A binder for this site has to cover a partly greasy helical surface while accommodating the charged side chains set into it. Valine, leucine and tryptophan lie beside glutamates, which are costly to shield from water without a polar partner, and glycines leave stretches of backbone exposed. The target is a PABC domain-containing protein from Amycolatopsis, possibly just one domain of it, and the binder is a nanobody.

Target sequence: MRGFGGVDRPGAAVGVSSPQDEMPADLTPEQRKVWLGEALLPRVQRYQPVLAAQVSGRLLKLSADEILALLADEPSLERKIAEATAELARKHHHD

Starting nanobody: EVQLVESGGGLVQPGRSLTLSCAASGFTLSDYTNGWYRQAPGKQRELVAAIVVDATIYADSVKGRFTISRDNAKNSIYLQMNSLRPEDTALYYCAAFSFIRRTDYWGQGTQVTVSS

This is the structural model for those sequences.
């Protein structure tokens, strides 16, 4: 429905069976990006624990559909994390 | 004891600016997504701006006019609102939340009224 965490129907399923993989229905495009950022962070942390927030923030520049595809395909996500990490390392070289 | 306290609301003329502040106590803001929501009379509460994973997200209606920021040392977030319009009139809420963990904390809200 609208907003975060809101279930406005009585008797809606309590205890979602796949909680971290289920994106709520009826999110606005902005809220969808927020949800995707939350979903990305723990996955990114496994591969880049030091720069996880910076890498995740960079991945959020991709479209929502692209991010969903990465979440569904671990090898693709790992490659994108490596690419983002390399880009961040190049930027620090300018100092 | 968990608390979010908003301040900075008020009555201003169109075209003017306001800065909203939100101070958190009892928990660390950076452990959650942080955001500003607003609710105008007769409307549903809507997301205005959020900080998620070191990135900022804005509703289309406020892009280029509003800026969200966080000061981790003060455990506070801010909303700089420029070029205010009558349609920005609403009760503005600070929130710290997680979709995946289904956790949310909310402030009491601060009223912003934009009128001649």
């Amino acid at each position: 429905m609208r907003g975060f965490g809101g279930v406005d129907r009585p008797g809606a399923a309590v205890g979602v069976s796949s909680p971290q993989d289920e994106m709520p229905a009826d999110l606005t495009p902005e809220q969808r990006k927020v949800w995707l950022g939350e979903a990305l962070l723990p996955r990114v942390q496994r591969y880049q624990p030091v720069l996880a927030a910076q890498v995740s923030g960079r991945l959020l520049k991709l479209s929502a559909d692209e991010i969903l595809a990465l979440l569904a395909d671990e090898p693709s996500l790992e490659r994108k994390i490596a690419e983002a990490t390399a880009e961040l390392a190049r930027k620090h070289h300018h100092d | 004891e968990v608390q979010l306290v908003e301040s900075g609301g008020g009555l201003v003329q169109p075209g003017r600016s306001l800065t909203l502040s939100c101070a958190a106590s009892g928990f660390t803001l950076s452990d959650y997504t942080n955001g500003w929501y607003r609710q105008a009379p007769g409307k549903q509460r809507e997301l205005v701006a959020a900080i998620v994973v070191d990135a900022t997200i804005y509703a289309d209606s406020v892009k280029g006019r509003f800026t969200i920021s966080r000061d981790n040392a003060k455990n506070s977030i801010y909303l700089q609102m420029n070029s205010l319009r009558p349609e920005d009139t609403a009760l503005y809420y600070c929130a710290a939340f997680s979709f995946i963990r289904r956790t949310d904390y909310w402030g009491q809200g601060t009223q912003v009224t934009v009128s001649s």

All structures and binding effects here come from computation, with no experimental measurement. Residues are numbered sequentially along each chain, without an antibody numbering scheme. Each candidate edits the running best, which at first is the starting nanobody.

What happens when V53F and A59H are made together in CDR2, the binder's second binding loop? Val53 touches the target's Gly37, Leu41, Ala53 and Ser56, while Ala59 only grazes its Glu30.

Result: The candidate comes out far ahead in the prediction and becomes the running best, carrying both edits forward. Phe53 keeps the same partners, and His59 rests against Glu30. The binder's Asp60 is no longer close to that glutamate, so reduced repulsion may contribute, though this comparison cannot divide the credit between the edits.

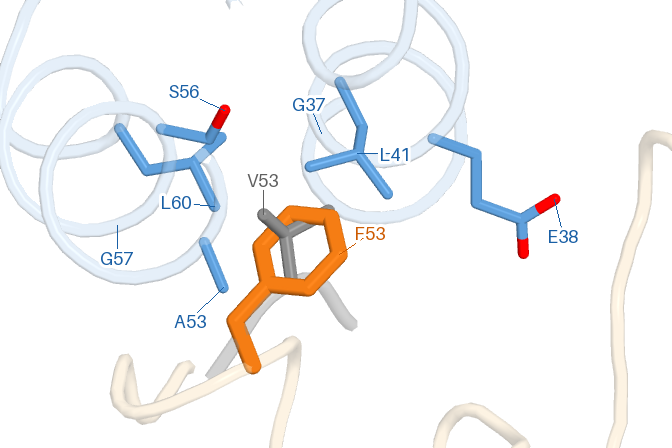
V53F, with the old side chain in gray, the new one in orange and target residues, including Gly37, Leu41, Ala53 and Ser56, in blue. Each close-up shows one of several predicted models, with close polar atoms joined by dashes; the text goes by what most predictions agree on, which may be fewer bonds.

How does T33Y fare in CDR1, putting an aromatic ring where a threonine touches the target's Val34?

Result: It ranks far worse and is dropped. The binder cannot be placed with confidence, so there are no new contacts to read. Tyrosine may simply be too large for the space.

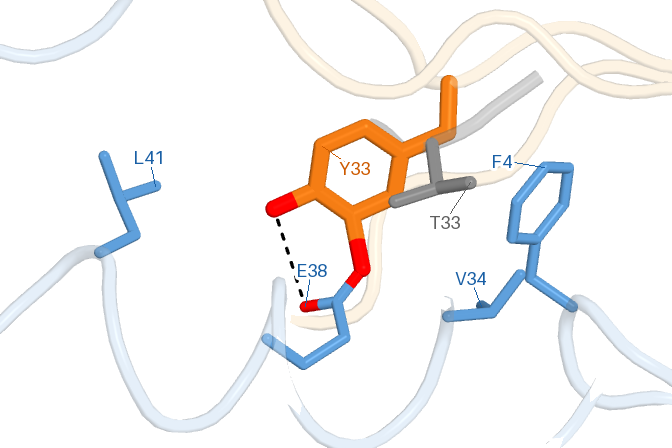
T33Y near the target's Phe4, Val34, Glu38 and Leu41.

What does H59A do, returning the CDR2 histidine that lies against the target's Glu30 to alanine?

Result: Predicted affinity falls sharply, so His59 stays. Alanine hardly reaches Glu30, the binder shifts, and its Asp60 again sits near that like charge. This single edit shows that histidine matters in the model, probably by supplying contact and helping to keep the acids apart.

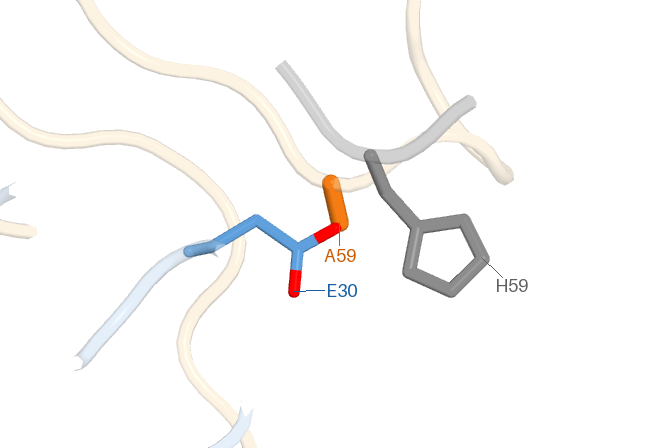
H59A beside the target's Glu30.

How do T33Q in CDR1 and A50P in CDR2 work together? Thr33 contacts the target's Val34, which Ala50 only brushes.

Result: The pair comes out behind in the prediction, and neither edit is kept. Gln33 reaches Val34 and Glu38, and Pro50 meets Val34, but the binder moves and its Ile57 loses Glu30 and Val34. The longer glutamine or the rigid proline may gain local contact at the expense of the neighboring fit.

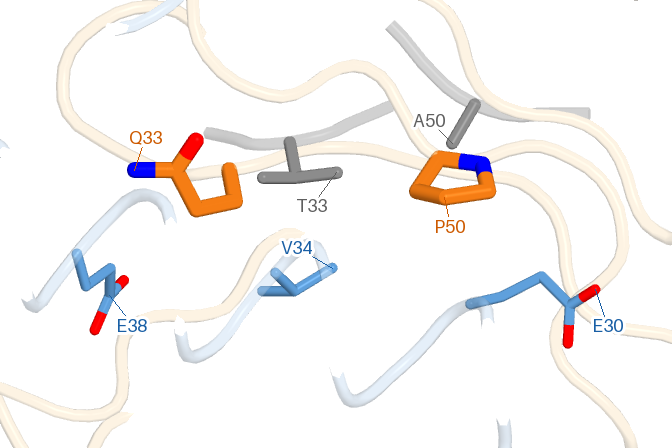
T33Q and A50P with the target's Glu30, Val34 and Glu38.

What follows from V52W in CDR2 plus R102V in CDR3? Val52 sits against the target's Val34 and Leu60, and Arg102 skims its stretch from Pro10 to Ala13.

Result: This candidate ranks far worse and is set aside, with no reliable binding geometry. Crowding by tryptophan is plausible, but its effect cannot be separated from the loss of arginine.

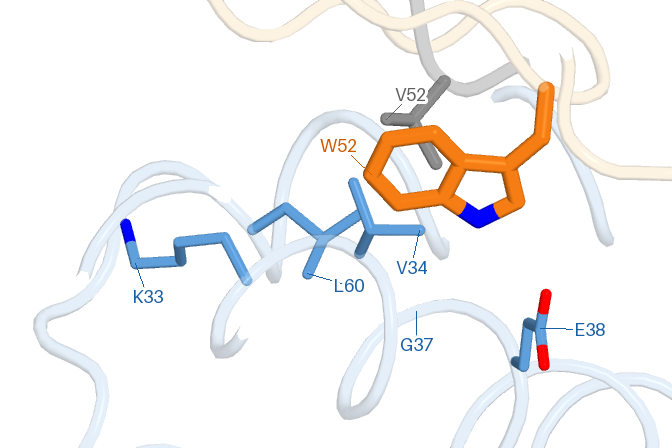
V52W among the target's Val34, Gly37, Glu38 and Leu60.

What is the effect of a positive charge in CDR3 through I100R? Ile100 touches the target's Glu38 and hydrogen-bonds to it through the backbone.

Result: Predicted affinity is about unchanged, and the running best stands. Arg100 keeps both interactions without forming a salt bridge, while the binder shifts and its Phe99 leaves the target's Pro10. A bond made by the backbone may explain why such a different side chain is tolerated.

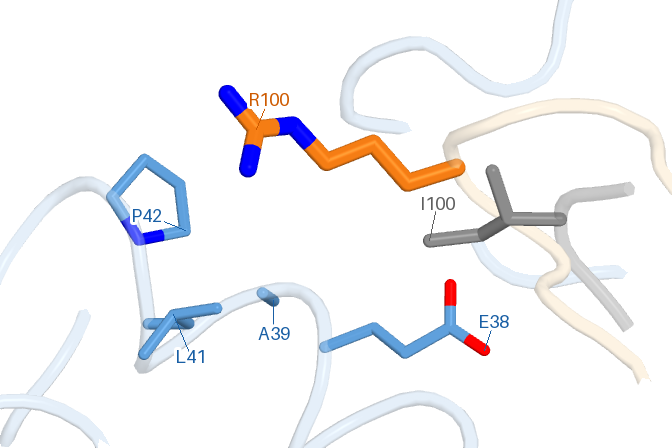
I100R near the target's Glu38, Ala39, Leu41 and Pro42.

And what of a positive charge in CDR1, where T33K replaces the threonine next to the target's Val34?

Result: The prediction puts it far behind, so Thr33 remains. The binder adopts a different pose, in which Lys33 forms a salt bridge with Glu38, touches Pro10 and bonds to its backbone, but also approaches the positive Arg9. A new salt bridge evidently need not improve the whole interface. Together with the tyrosine and glutamine candidates, this suggests that position 33 suits a compact side chain.

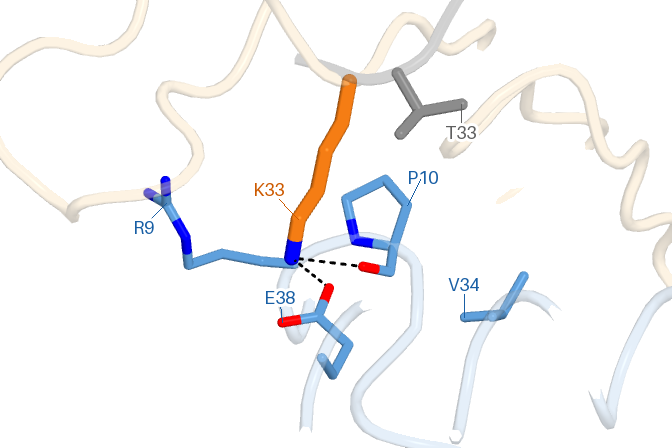
T33K with the target's Arg9, Pro10, Val34 and Glu38.

How does CDR2 respond to the nonpolar exchanges V52M and F53I? Val52 contacts the target's Val34 and Leu60, and Phe53 covers its Gly37, Leu41, Ala53 and Ser56.

Result: Predicted affinity falls, and both edits are discarded. Met52 lies along Val34, Gly37 and Glu38, while Ile53 retains only the target's Leu41 and Ala53. The binder's Ala55 also loses Gly57 and Leu60, hinting that one or both edits unsettle the loop.

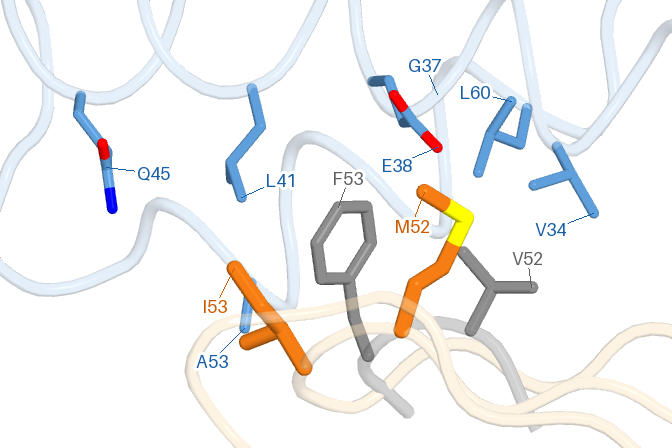
V52M and F53I near the target's Val34, Gly37, Glu38, Leu41 and Ala53.

What does F99K do in CDR3? Phe99 touches the target's Pro10, Leu27, Gln31, Val34, Trp35 and Glu38, and its backbone bonds to Glu38.

Result: The edit ranks far worse and is not kept. Lys99 holds on to Glu38 alone, and the binder shifts, losing the hydrogen bonds from its Ser98 and Ile100 to that residue. The patch around Val34 and Trp35 probably needs nonpolar cover, which a charged lysine supplies poorly.

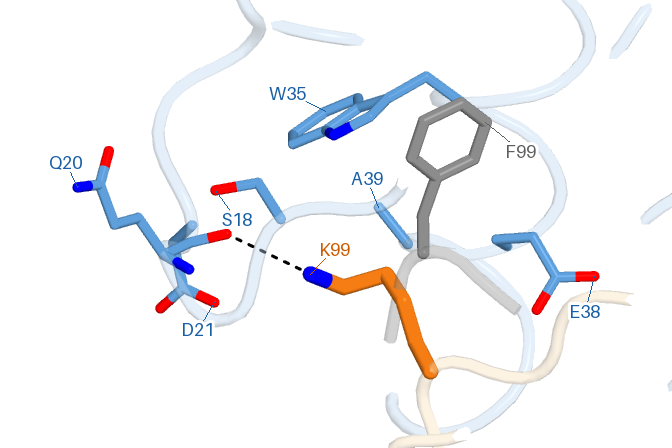
F99K, with the old binder laid onto the new pose, near the target's Gln20, Trp35, Glu38 and Ala39.

What happens when S98V removes the CDR3 hydroxyl that hydrogen-bonds to the target's Glu38?

Result: The candidate ranks about level, leaving Ser98 in place. In a shifted pose, Val98 meets the target's Gly3 and Phe4, and the binder's Asp31 makes a backbone-to-backbone bond with Phe4. These gains may offset the lost hydrogen bond.

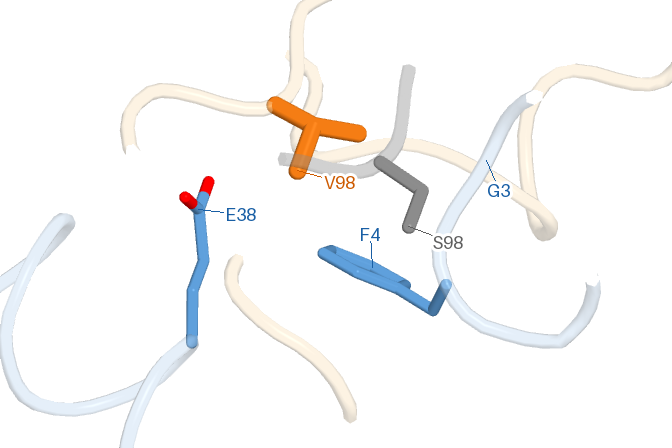
S98V with the target's Gly3, Phe4 and Glu38.

How do S98A and I100T fare, moving a hydroxyl along CDR3? Ser98 bonds to the target's Glu38, which Ile100 both touches and engages through its backbone.

Result: Together they rank worse, and the running best holds. Ala98 scarcely contacts Glu38, while Thr100 keeps the old interactions and adds a hydrogen bond to it as the pose shifts. The new bond may not repay the lost serine bond and smaller nonpolar surface, but neither edit is tested alone.

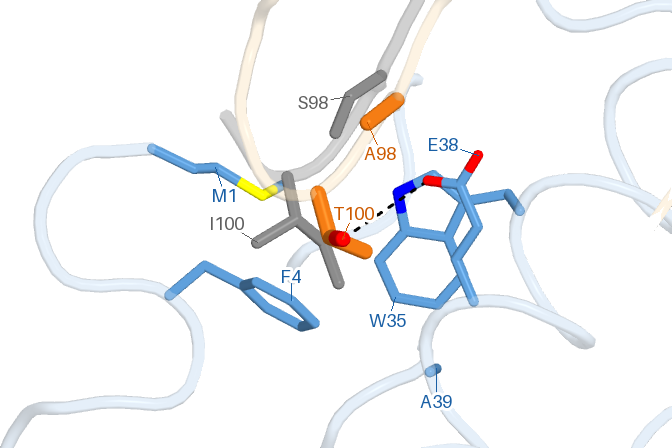
S98A and I100T near the target's Phe4, Trp35, Glu38 and Ala39.

What comes of F53E, which places an acid in CDR2 where the ring meets the target's Gly37, Leu41, Ala53 and Ser56?

Result: It comes out behind in the prediction and is dropped. Glu53 touches only the target's Leu41 and Ala53, and the binder's Ala55 loses Gly57. A likely cost is holding a charge against a largely nonpolar patch.

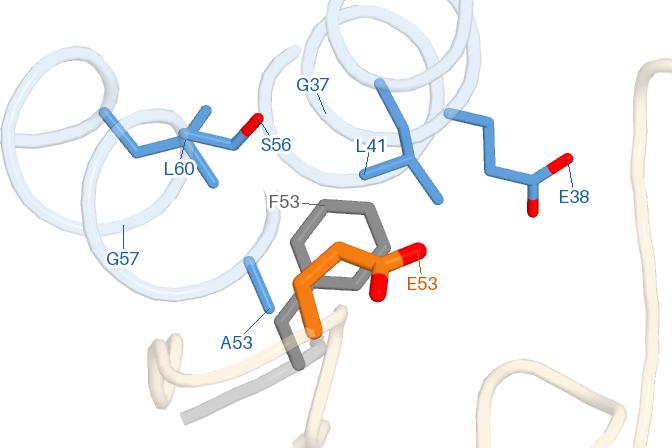
F53E among the target's Gly37, Leu41, Ala53 and Gly57.

Does side-chain branching matter in I100L? The CDR3 isoleucine lies against the target's Glu38 and makes a backbone hydrogen bond to it.

Result: The ranking hardly moves, so the edit is not adopted. Leu100 preserves both interactions, although the binder's Phe99 loses the target's Pro10. As with arginine, the backbone seems to count for more than the exact side chain.

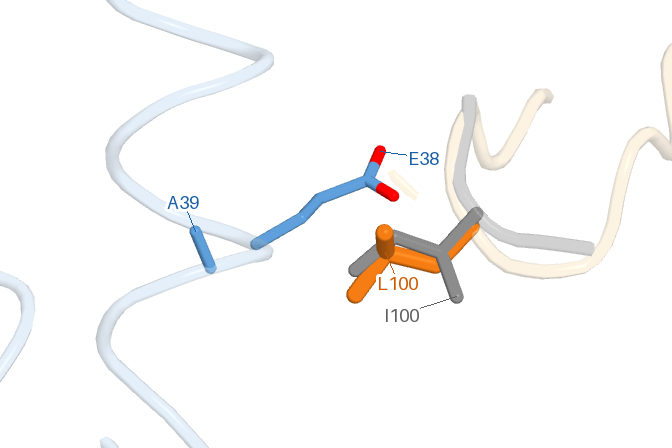
I100L beside the target's Glu38 and Ala39.

What do the larger side chains of V52I and I57Y bring to CDR2? Val52 touches the target's Val34 and Leu60, and Ile57 spans its Glu30, Lys33 and Val34.

Result: Predicted affinity falls steeply, and neither edit survives. No dependable pose emerges to explain why. Extra bulk against the helix is a possible cause, at either position or both.

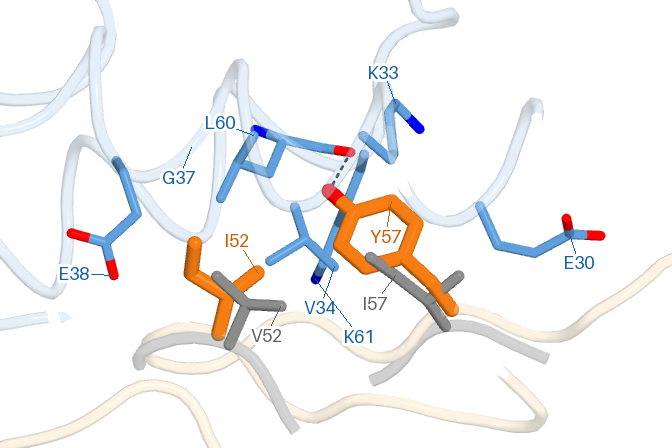
V52I and I57Y with the target's Glu30, Lys33, Val34 and Leu60.

How does I57K in CDR2 combine with T103M in CDR3? Ile57 rests on the target's Glu30, Lys33 and Val34, whereas Thr103 makes only glancing contact with its Pro10.

Result: The candidate lands far behind in the prediction and is set aside. Its placement is too uncertain to give contacts. Lysine might fit Val34 poorly or repel the target's Lys33, but the methionine could also be responsible.

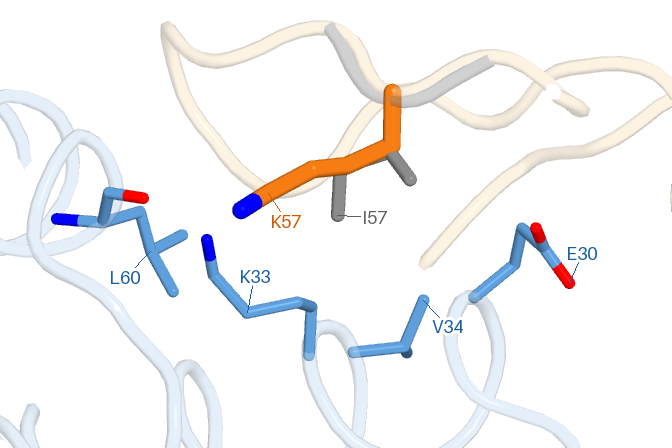
I57K, with the variant laid onto the earlier design's pose, near the target's Glu30, Lys33, Val34 and Leu60.

What happens when F53A trims the CDR2 ring to a methyl group? Phe53 lies across the target's Gly37, Leu41, Ala53 and Ser56.

Result: Predicted affinity rises, and this becomes the running best. The binder's Ala53 forms a backbone-to-backbone hydrogen bond with the target's Gly57. Its Val52 trades Leu60 for Gly37 and Glu38, and its Asp54 gains the target's Ala53. A small, uncharged side chain probably lets the loop settle close to the exposed helix backbone.

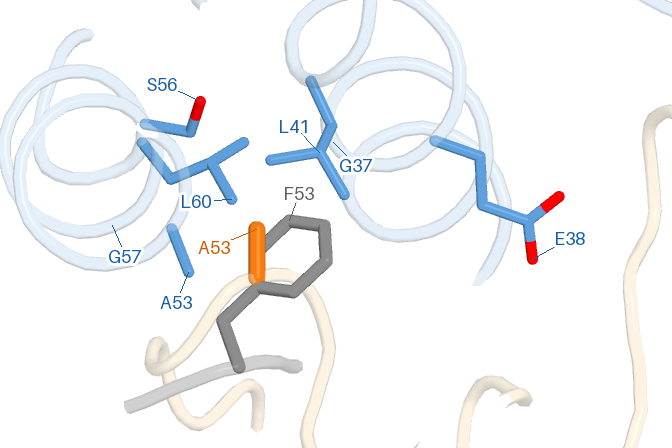
F53A near the target's Gly37, Leu41, Ala53, Ser56 and Gly57.

How do F99L and I100V fare in CDR3? Phe99 now touches the target's Gln31, Val34 and Trp35, Ile100 touches its Trp35, Glu38 and Ala39, and both backbones bond to Glu38.

Result: The pair ranks better and is carried forward. Leu99 keeps the same partners, Val100 gives up only Ala39, and both backbone bonds persist. Smaller nonpolar side chains may fit more easily, but the contacts do not explain the gain, and neither edit can be credited alone.

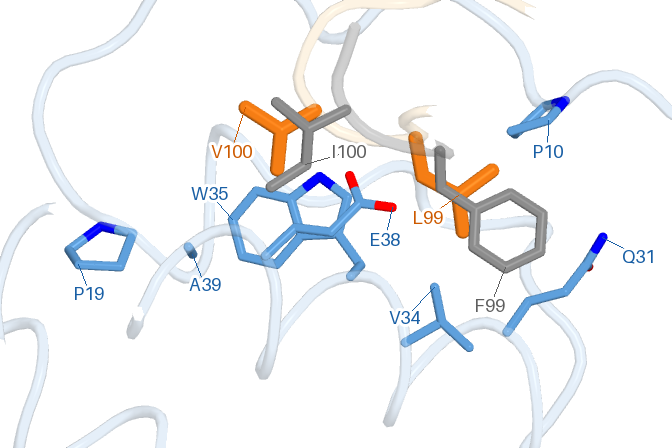
F99L and I100V with the target's Gln31, Val34, Trp35, Glu38 and Ala39.

That candidate is the best overall. It differs from the start by V53A, A59H, F99L and I100V and ranks far better, with a moderately confident predicted interface.

Final nanobody: EVQLVESGGGLVQPGRSLTLSCAASGFTLSDYTNGWYRQAPGKQRELVAAIVADATIYHDSVKGRFTISRDNAKNSIYLQMNSLRPEDTALYYCAAFSLVRRTDYWGQGTQVTVSS

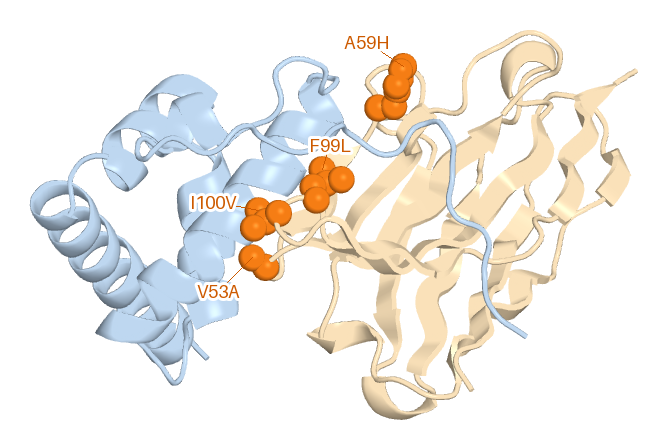
The whole final complex, with the target in pale blue, the binder in pale orange and the side chains that differ from the start as orange spheres.

The predictions favor a binder that fits compact side chains around the target's Val34 and offers hydrogen bonds to its Glu38. In the final model, those bonds come from the binder's Thr33 and Ser98 and the backbones of Leu99 and Val100. Position 99 does best with a nonpolar residue facing the target's Val34 and Trp35. Its neighbors are more forgiving, with valine tolerated at 98 and leucine or arginine at 100.

In CDR2, the predictions favor a small, uncharged residue at 53, histidine at 59 against the target's Glu30, and keeping Val52 and Ile57, although these last two are only changed in paired edits. They argue against long or bulky residues at 33, an acid at 53, lysine at 99 and, less certainly, larger side chains at 52 and 57. Added contacts appear to help only when the surrounding loops keep their fit.